# Designing a minibinder for a histone

The target is a histone.

Target sequence: MVKDFPLHSLEKLAKRVGVERISKEALIELREILLEIANDIARDAVEICSHAKRVTIKKSDVQLASKKYREKL

Starting binder sequence: SDEDELEQKLIEKAYINIAELIVEIAAEVAENGSRAKLILALFALEIAKEILENIEPEKLKDEAKEVIDEIDKMIKRLEKKLKEQEEEEQ

The predicted pose of the binder on its target:
Amino acid sequence: MVKDFPLHSLEKLAKRVGVERISKEALIELREILLEIANDIARDAVEICSHAKRVTIKKSDVQLASKKYREKL
Amino acid sequence: SDEDELEQKLIEKAYINIAELIVEIAAEVAENGSRAKLILALFALEIAKEILENIEPEKLKDEAKEVIDEIDKMIKRLEKKLKEQEEEEQ
Repeated sequence: MVKDFPLHSLEKLAKRVGVERISKEALIELREILLEIANDIARDAVEICSHAKRVTIKKSDVQLASKKYREKL
Repeated sequence: SDEDELEQKLIEKAYINIAELIVEIAAEVAENGSRAKLILALFALEIAKEILENIEPEKLKDEAKEVIDEIDKMIKRLEKKLKEQEEEEQ
């Protein structure tokens, strides 16, 4: 898990898009959820790559790993 | 161990590919996305950029920087689209 991300970029974005009264706690939770999803996709992509007996991840591995999230959107 | 180090390097490469996919999804959102999707895509792009800025393997840094440049361009495109939607709703 990537740690110690500064929140100022997300705070600036929220302000720019008109969500000016979002708490730091809500921003932390949003960031943690998105990072958790990214990490889940990354680990699944590594498993797909290893199953194919490759040592290099292909974009198709990530596309396959992310499919469950894309179908819900 | 050596297996753990290889896995971590593969994970960081996967993050670069994830960021590339986020840019592709954001381009689709820029064409026909609702305000909510535009905002979500902007958050995802910012997080992807921060992940790539922390890529440590030197071999991957040039590749990550290329994707960061694409992310910055897409952020500007989505912000412009979001502003245009707000003006149309007046």

All structures and binding effects described here are inferred by computation, not observed in experiments.

## 1. Position 17

The first design changes N to Y at position 17, in the binder's first helix, where asparagine touches only target V62. With this mutation, binding is expected to increase greatly, and the design becomes the running best.

Tyrosine reaches target I57, K58, K59 and V62, probably because its broad ring suits both branched hydrocarbons and lysine stems. Binder K13 also gains contact with target I57, and binder E20 forms a salt bridge with target K59.

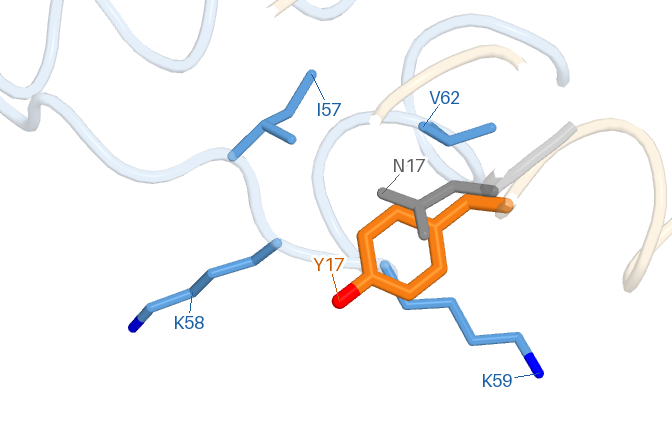
N to Y at position 17, with the old side chain gray, the new one orange, and target I57, K58, K59 and V62 blue. The close-ups each come from a single predicted structure, whose polar contacts are dashed; only those that persist from model to model count as bonds in the text.

## 2. Positions 10, 20, 39 and 50

The mutations are L to K at position 10, E to L at 20, I to A at 39 and E to A at 50. In the first helix, L10 touches target V46 and T56, and E20 pairs with target K59. In the second, I39 meets target V17, while E50 touches target P6 and pairs with target R31. With these in place, the binder is predicted to fall far short of the running best.

No reliable binding arrangement emerges. Removing two salt bridges, trimming a hydrophobic contact and putting a charge beside valine could all contribute.

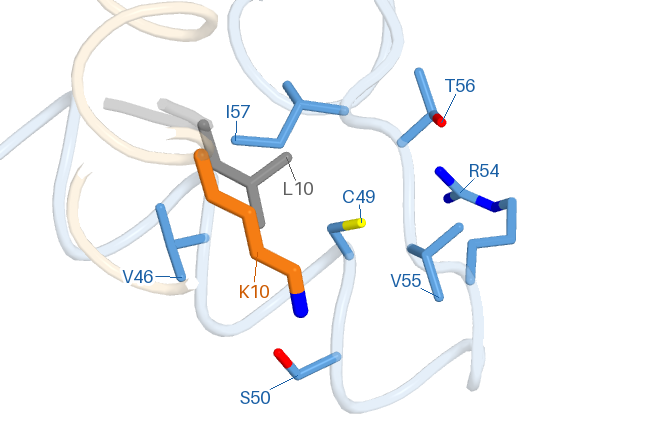
L to K at position 10, with target V46, C49 and R54 through I57.

## 3. Positions 17 and 20

This design changes Y to M at position 17, which covers target I57, K58, K59 and V62, and E to Q at 20, the partner of target K59. What the pair does, by prediction, is reduce binding sharply.

Methionine reaches the same residues, but neutral glutamine makes no lasting contact. The lost salt bridge, the lost ring, or both may be responsible.

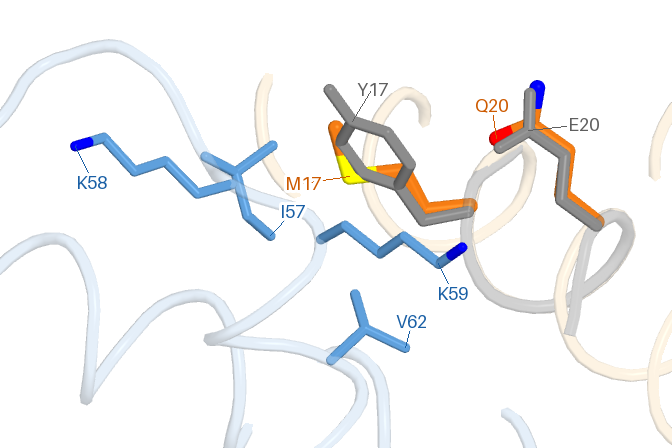
Y to M at position 17 and E to Q at 20, with target I57, K58, K59 and V62.

## 4. Positions 46, 50, 51 and 79

The second helix takes E to G at position 46, E to H at 50 and I to L at 51; the third takes E to Q at 79. On the target, E46 touches S9 and L10, E50 meets P6 and R31, I51 touches L35, and E79 pairs with R16. Predicted binding worsens greatly.

Glycine and histidine only graze the target, leucine keeps target L35, and glutamine shifts to target L13. Binder Y15 and F43 also lose contacts. Both arginine salt bridges disappear, a plausible cost, and glycine may destabilize the helix.

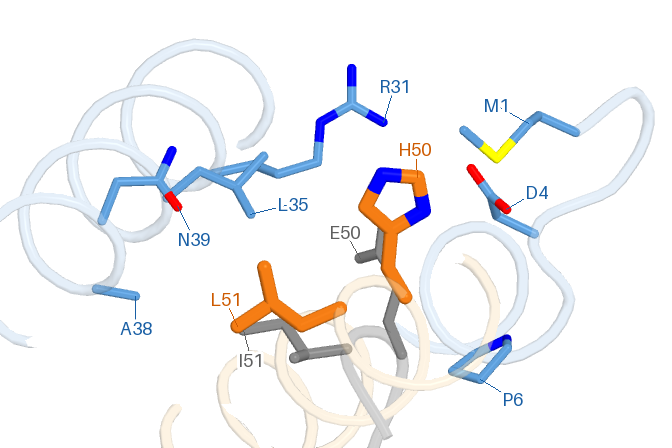
E to H at position 50 and I to L at 51, with target D4, P6, R31 and L35.

## 5. Positions 14, 18, 46 and 79

Here the mutations are A to F at position 14, I to W at 18, E to S at 46 and E to D at 79. On the target, A14 touches A42, I18 touches I41 and A42, E46 meets S9 and L10, and E79 pairs with R16. The set is worth a look because it is predicted to impair binding severely.

The complex has no dependable placement. Two large rings, one turn apart, may simply not fit against the target helix.

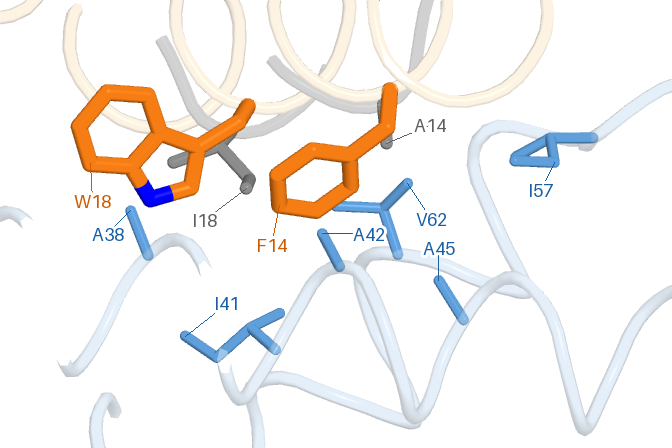
A to F at position 14 and I to W at 18, with target A38, I41, A42 and A45.

## 6. Positions 10, 20, 21 and 42

This design makes L to I at position 10, E to Q at 20, L to N at 21 and L to I at 42. The old residues contact, respectively, target V46 and T56, target K59, target Q63 and target L13. Owing to these mutations, the modelled complex weakens greatly.

Its geometry is too uncertain to assign contacts. The charge at binder position 20 is again missing, though the other three mutations could also matter.

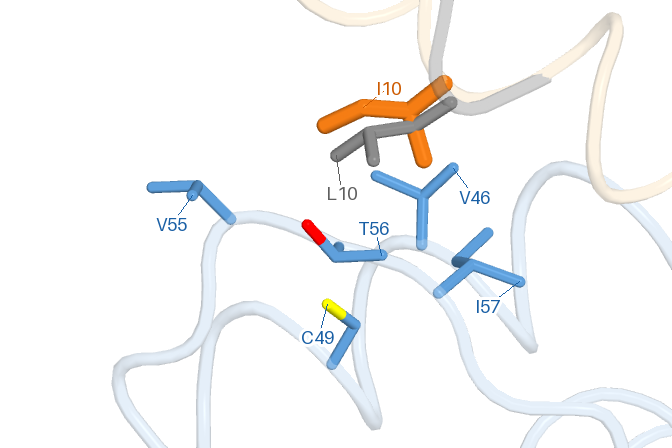
L to I at position 10, with target V46, C49, V55, T56 and I57.

## 7. Position 13

The mutation is K to L at position 13, where the first-helix lysine lies against I57 in a target loop. Once this variant is considered, binding is expected to decrease relative to the running best.

Leucine merely brushes target T56 and I57. Reach and a polar tip may matter more here than added hydrophobicity.

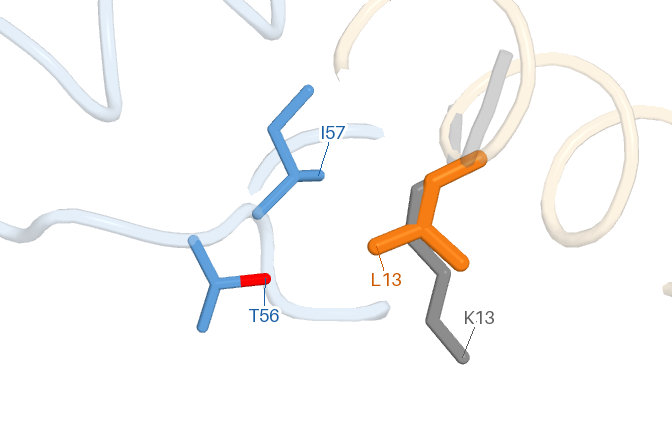
K to L at position 13, with target T56 and I57.

## 8. Positions 10 and 11

This design changes L to Q at position 10 and I to M at 11. L10 touches target V46 and T56, while I11 only grazes target A42 and V46. With both in place, the binder is predicted to outbind the running best, and replaces it.

Glutamine contacts target V46 and I57 and hydrogen-bonds to the backbone of target V55. Methionine settles against target A42, R43 and V46. An amide suited to exposed loop backbone and a longer, flexible neighbor could each help.

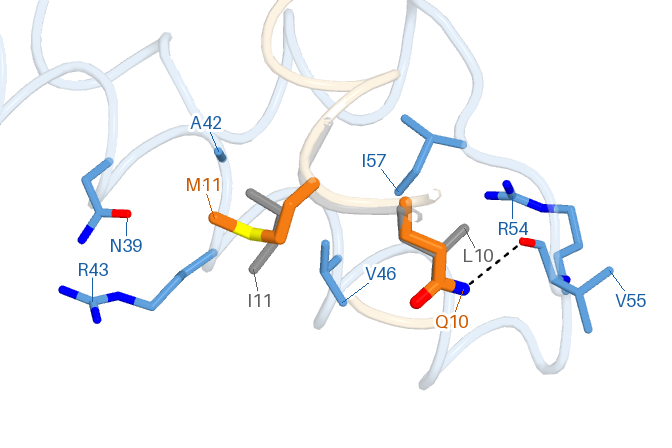
L to Q at position 10 and I to M at 11, with target A42, R43, V46, V55 and I57.

## 9. Positions 6, 10, 14 and 43

The mutations are L to A at position 6, Q to D at 10, A to M at 14 and F to E at 43. L6 touches target V55, Q10 bonds to that residue's backbone, and A14 faces target A42. F43, in the second helix, sits among target L10, L13, L27 and L30. Together they are predicted to reduce binding drastically.

No trustworthy arrangement is found. Burying a charge among leucines is a likely penalty, although it is not tested alone.

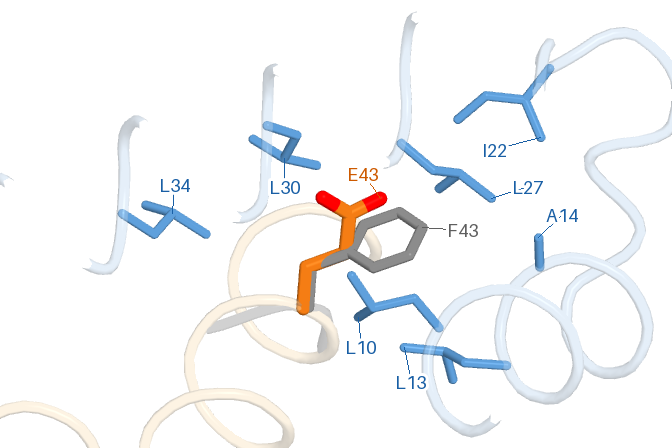
F to E at position 43, overlaid on the earlier design's pose, with target L10, L13, L27 and L30.

## 10. Positions 21, 26, 42 and 82

This design makes L to I at position 21, A to G at 26, L to A at 42 and L to I at 82. L21 grazes target S66 and R70, A26 has no stable contact, L42 touches target L13, and third-helix L82 touches target V17. Predicted binding improves, making this the running best.

I21 rests against target V62 and Q63, and binder E28 gains a salt bridge with target R70. The other mutated positions show unchanged contacts. A better fit along this target helix may explain the gain.

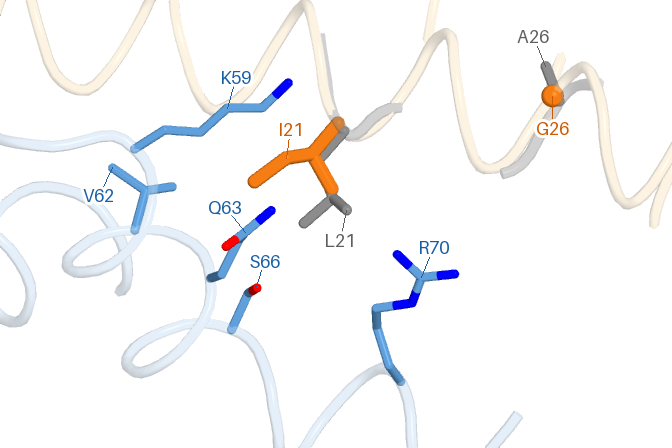
L to I at position 21 and A to G at 26, with target V62, Q63, S66 and R70.

## 11. Positions 6, 10, 11 and 17

The mutations are L to I at position 6, Q to L at 10, M to I at 11 and Y to N at 17. On the target, L6 touches V55, Q10 meets V46, I57 and the V55 backbone, M11 covers A42, R43 and V46, and Y17 spans I57, K58, K59 and V62. The combination merits attention because it is predicted to impair binding greatly.

I6 loses steady contact, the new leucine cannot make the hydrogen bond, I11 barely reaches, and N17 keeps only target V62. Binder E20 also loses its salt bridge. Undoing earlier gains probably explains much of the drop.

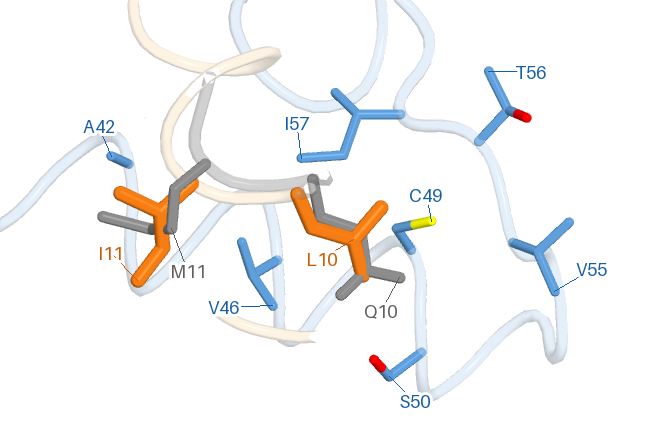
Q to L at position 10 and M to I at 11, with target A42, V46, V55 and I57.

## 12. Positions 14, 15, 46 and 75

Here come A to D at position 14, Y to D at 15, E to N at 46 and I to D at 75. On the target, A14 touches A42; Y15 touches A38 and A42 and hydrogen-bonds to N39; E46 meets S9, L10 and L13; and third-helix I75 grazes L13 and R16. Owing to these mutations, the predicted complex weakens severely.

The binder finds no convincing position. Aspartate is a poor helix former and probably suits the nonpolar surface around target A42 badly.

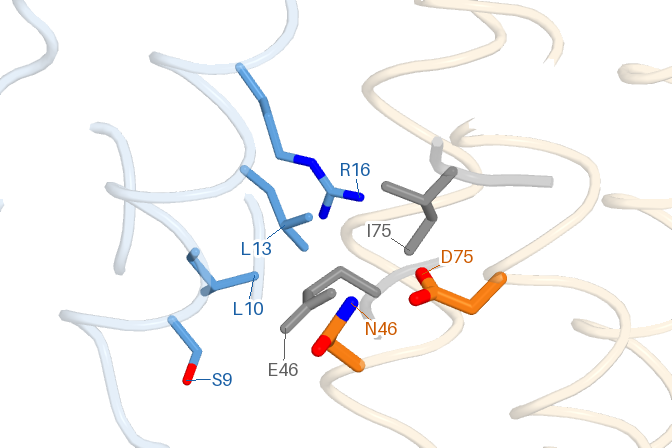
E to N at position 46 and I to D at 75, with target S9, L10, L13 and R16.

## 13. Positions 13 and 17

This design changes K to M at position 13 and Y to I at 17. Both old residues touch target I57, and Y17 also covers target K58, K59 and V62. Binding is expected to decrease relative to the running best.

M13 only skims target I57, and I17 misses target K58. Binder I18 and I21 each lose a contact, and E20 loses its salt bridge. The tyrosine may help seat this whole stretch of helix.

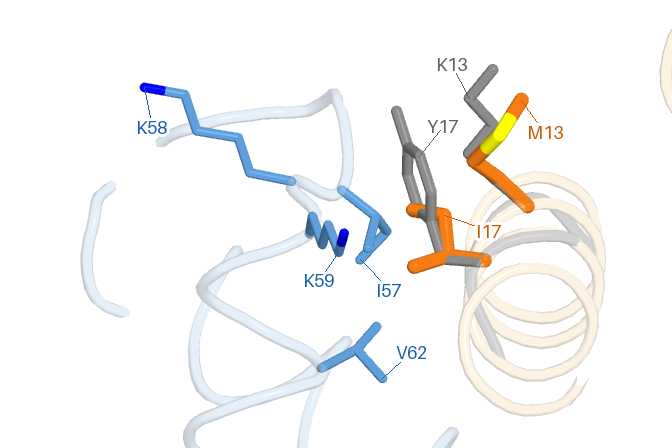
K to M at position 13 and Y to I at 17, with target I57, K58, K59 and V62.

## 14. Position 23

The mutation is V to I at position 23, a first-helix site without lasting target contact. With it in place, the binder is predicted to roughly match the running best, which is retained.

Isoleucine also stays clear of the target, as fits a neutral result. Binder I18 loses contact with target V62 at no evident cost.

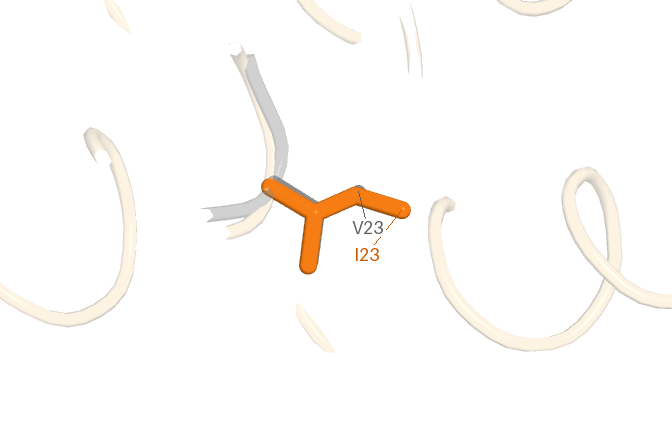
V to I at position 23, with no target residue near enough to show.

## 15. Positions 10 and 43

This design makes Q to E at position 10 and F to D at 43. Q10 touches target V46 and I57 and bonds to the target V55 backbone; F43 contacts target L10, L13, A14, L27 and L30. What the pair does, in the model, is reduce binding greatly.

No reliable complex results. Glutamate lacks glutamine's hydrogen-bond donor, and aspartate brings charge to a hydrophobic pocket; either could be costly.

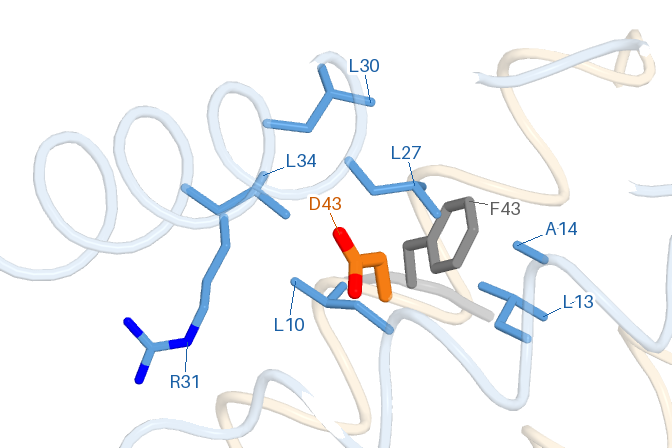
F to D at position 43, with target L10, L13, A14, L27 and L30.

## 16. Positions 7, 13, 18 and 50

The mutations are E to Y at position 7, K to Q at 13, I to T at 18 and E to M at 50. E7 has no steady partner. On the target, K13 touches I57, I18 meets A38, I41, A42 and V62, and E50 touches P6 and pairs with R31. Predicted binding improves, and this design becomes the running best.

Y7 gains target V46, Q13 keeps target I57, and T18 retains only target I41. M50 spreads across target F5, P6, S9 and L10. Binder E24, I25 and I51 gain target R70, L73 and F5, respectively. The added nonpolar packing plausibly outweighs the lost contacts, including the salt bridge and binder R35's hydrogen bond to the target V17 backbone.

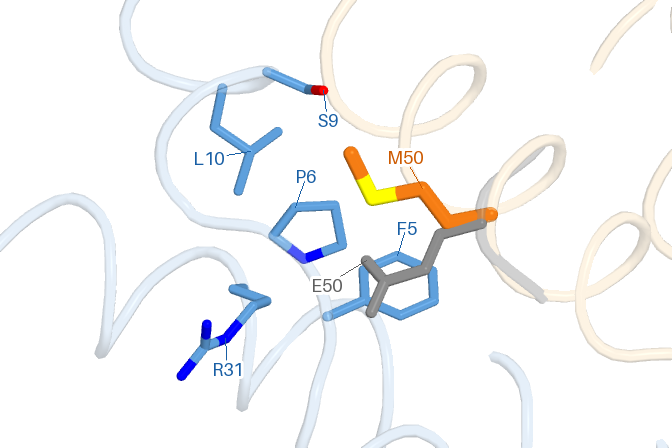
E to M at position 50, with target F5, P6, S9, L10 and R31.

## 17. Positions 15, 25, 28 and 82

This design makes Y to F at position 15, I to R at 25, E to F at 28 and I to Y at 82. On the target, Y15 bonds to N39 and touches A42, I25 touches L73, E28 pairs with R70, and I82 meets V17. The set is worth a look because it is predicted to impair binding.

F15 keeps packing but cannot hydrogen-bond, and F28 makes no lasting contact. R25 adds a bond to the target L73 backbone, and Y82 adds target V19. These gains apparently cannot offset the losses, which include the salt bridges from both binder positions 24 and 28 to target R70.

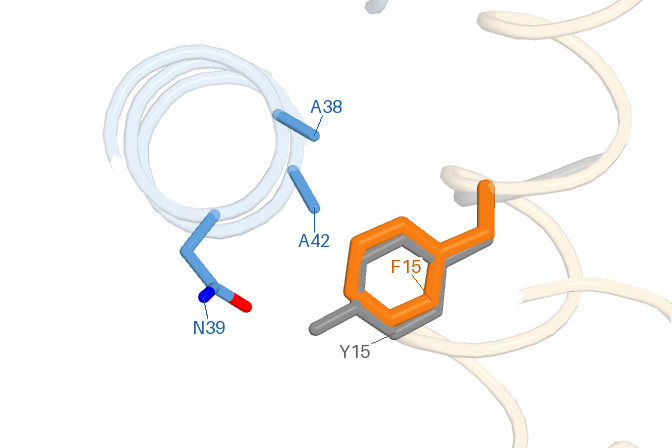
Y to F at position 15, with target A38, N39 and A42.

## 18. Positions 11, 25, 47 and 86

The mutations are M to T at position 11, I to V at 25, I to L at 47 and E to F at 86. On the target, M11 covers A42, R43 and V46; I25 touches L73; second-helix I47 contacts F5, L10, R31, L34 and L35; and third-helix E86 grazes V17. Owing to these mutations, the modelled complex weakens.

The shorter T11 and V25 barely reach the target, L47 keeps only target F5 and L34, and F86 finds no stable partner. Thinner packing at several sites is the likely cause.

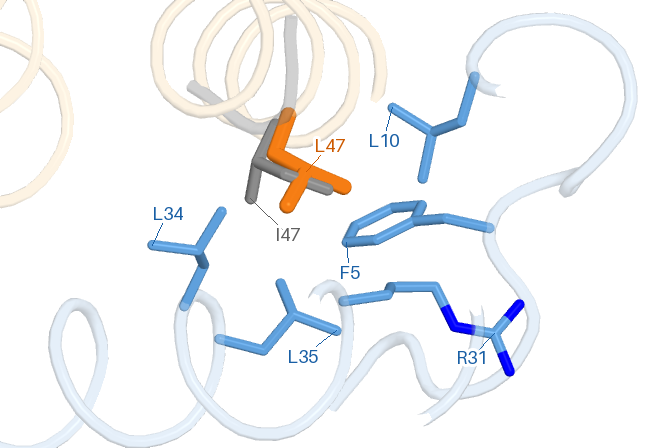
I to L at position 47, with target F5, L10, R31, L34 and L35.

## What the predictions favor

The best design overall is design 16, which carries forward the mutations of designs 1, 8 and 10. It has a confidently modelled interface and is predicted to bind far better than the starting binder.

Final binder sequence: SDEDELYQKQMEQAYIYTAEIIVEIGAEVAENGSRAKLILAAFALEIAKMILENIEPEKLKDEAKEVIDEIDKMIKRLEKKIKEQEEEEQ

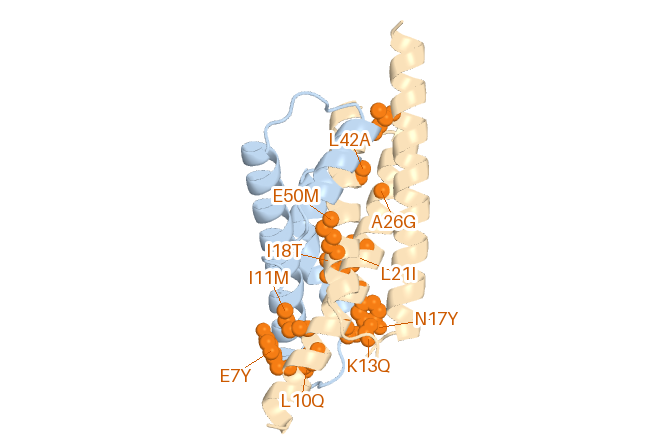
The final complex, with the target pale blue, the binder pale orange and side chains that differ from the start as orange spheres.

On the binder's first helix, the predictions favor tyrosine at 17 across target I57, K58, K59 and V62, the only gain traced to a single mutation. They also favor an amide at 10 for the target V55 backbone, a long nonpolar side chain at 11, a small one at 14, and tyrosine at 15 for target N39. Position 13 fares better with lysine or glutamine than with leucine. Isoleucine at 21 and 25 extends the packing, while glutamates at 20, 24 and 28 complement target K59 and R70.

On the second helix, they favor phenylalanine at 43 among the target's leucines, isoleucine at 47, and methionine at 50 beside target F5 and P6. The third helix supplies E79 for target R16 and I82 for target V17.

The predictions argue against charge at binder positions 10 and 43, bulky rings at 14 and 18, shorter side chains at 11, and removing the acids facing target K59 and R70. These warnings come from combined mutations, so each is an inference about a likely cause.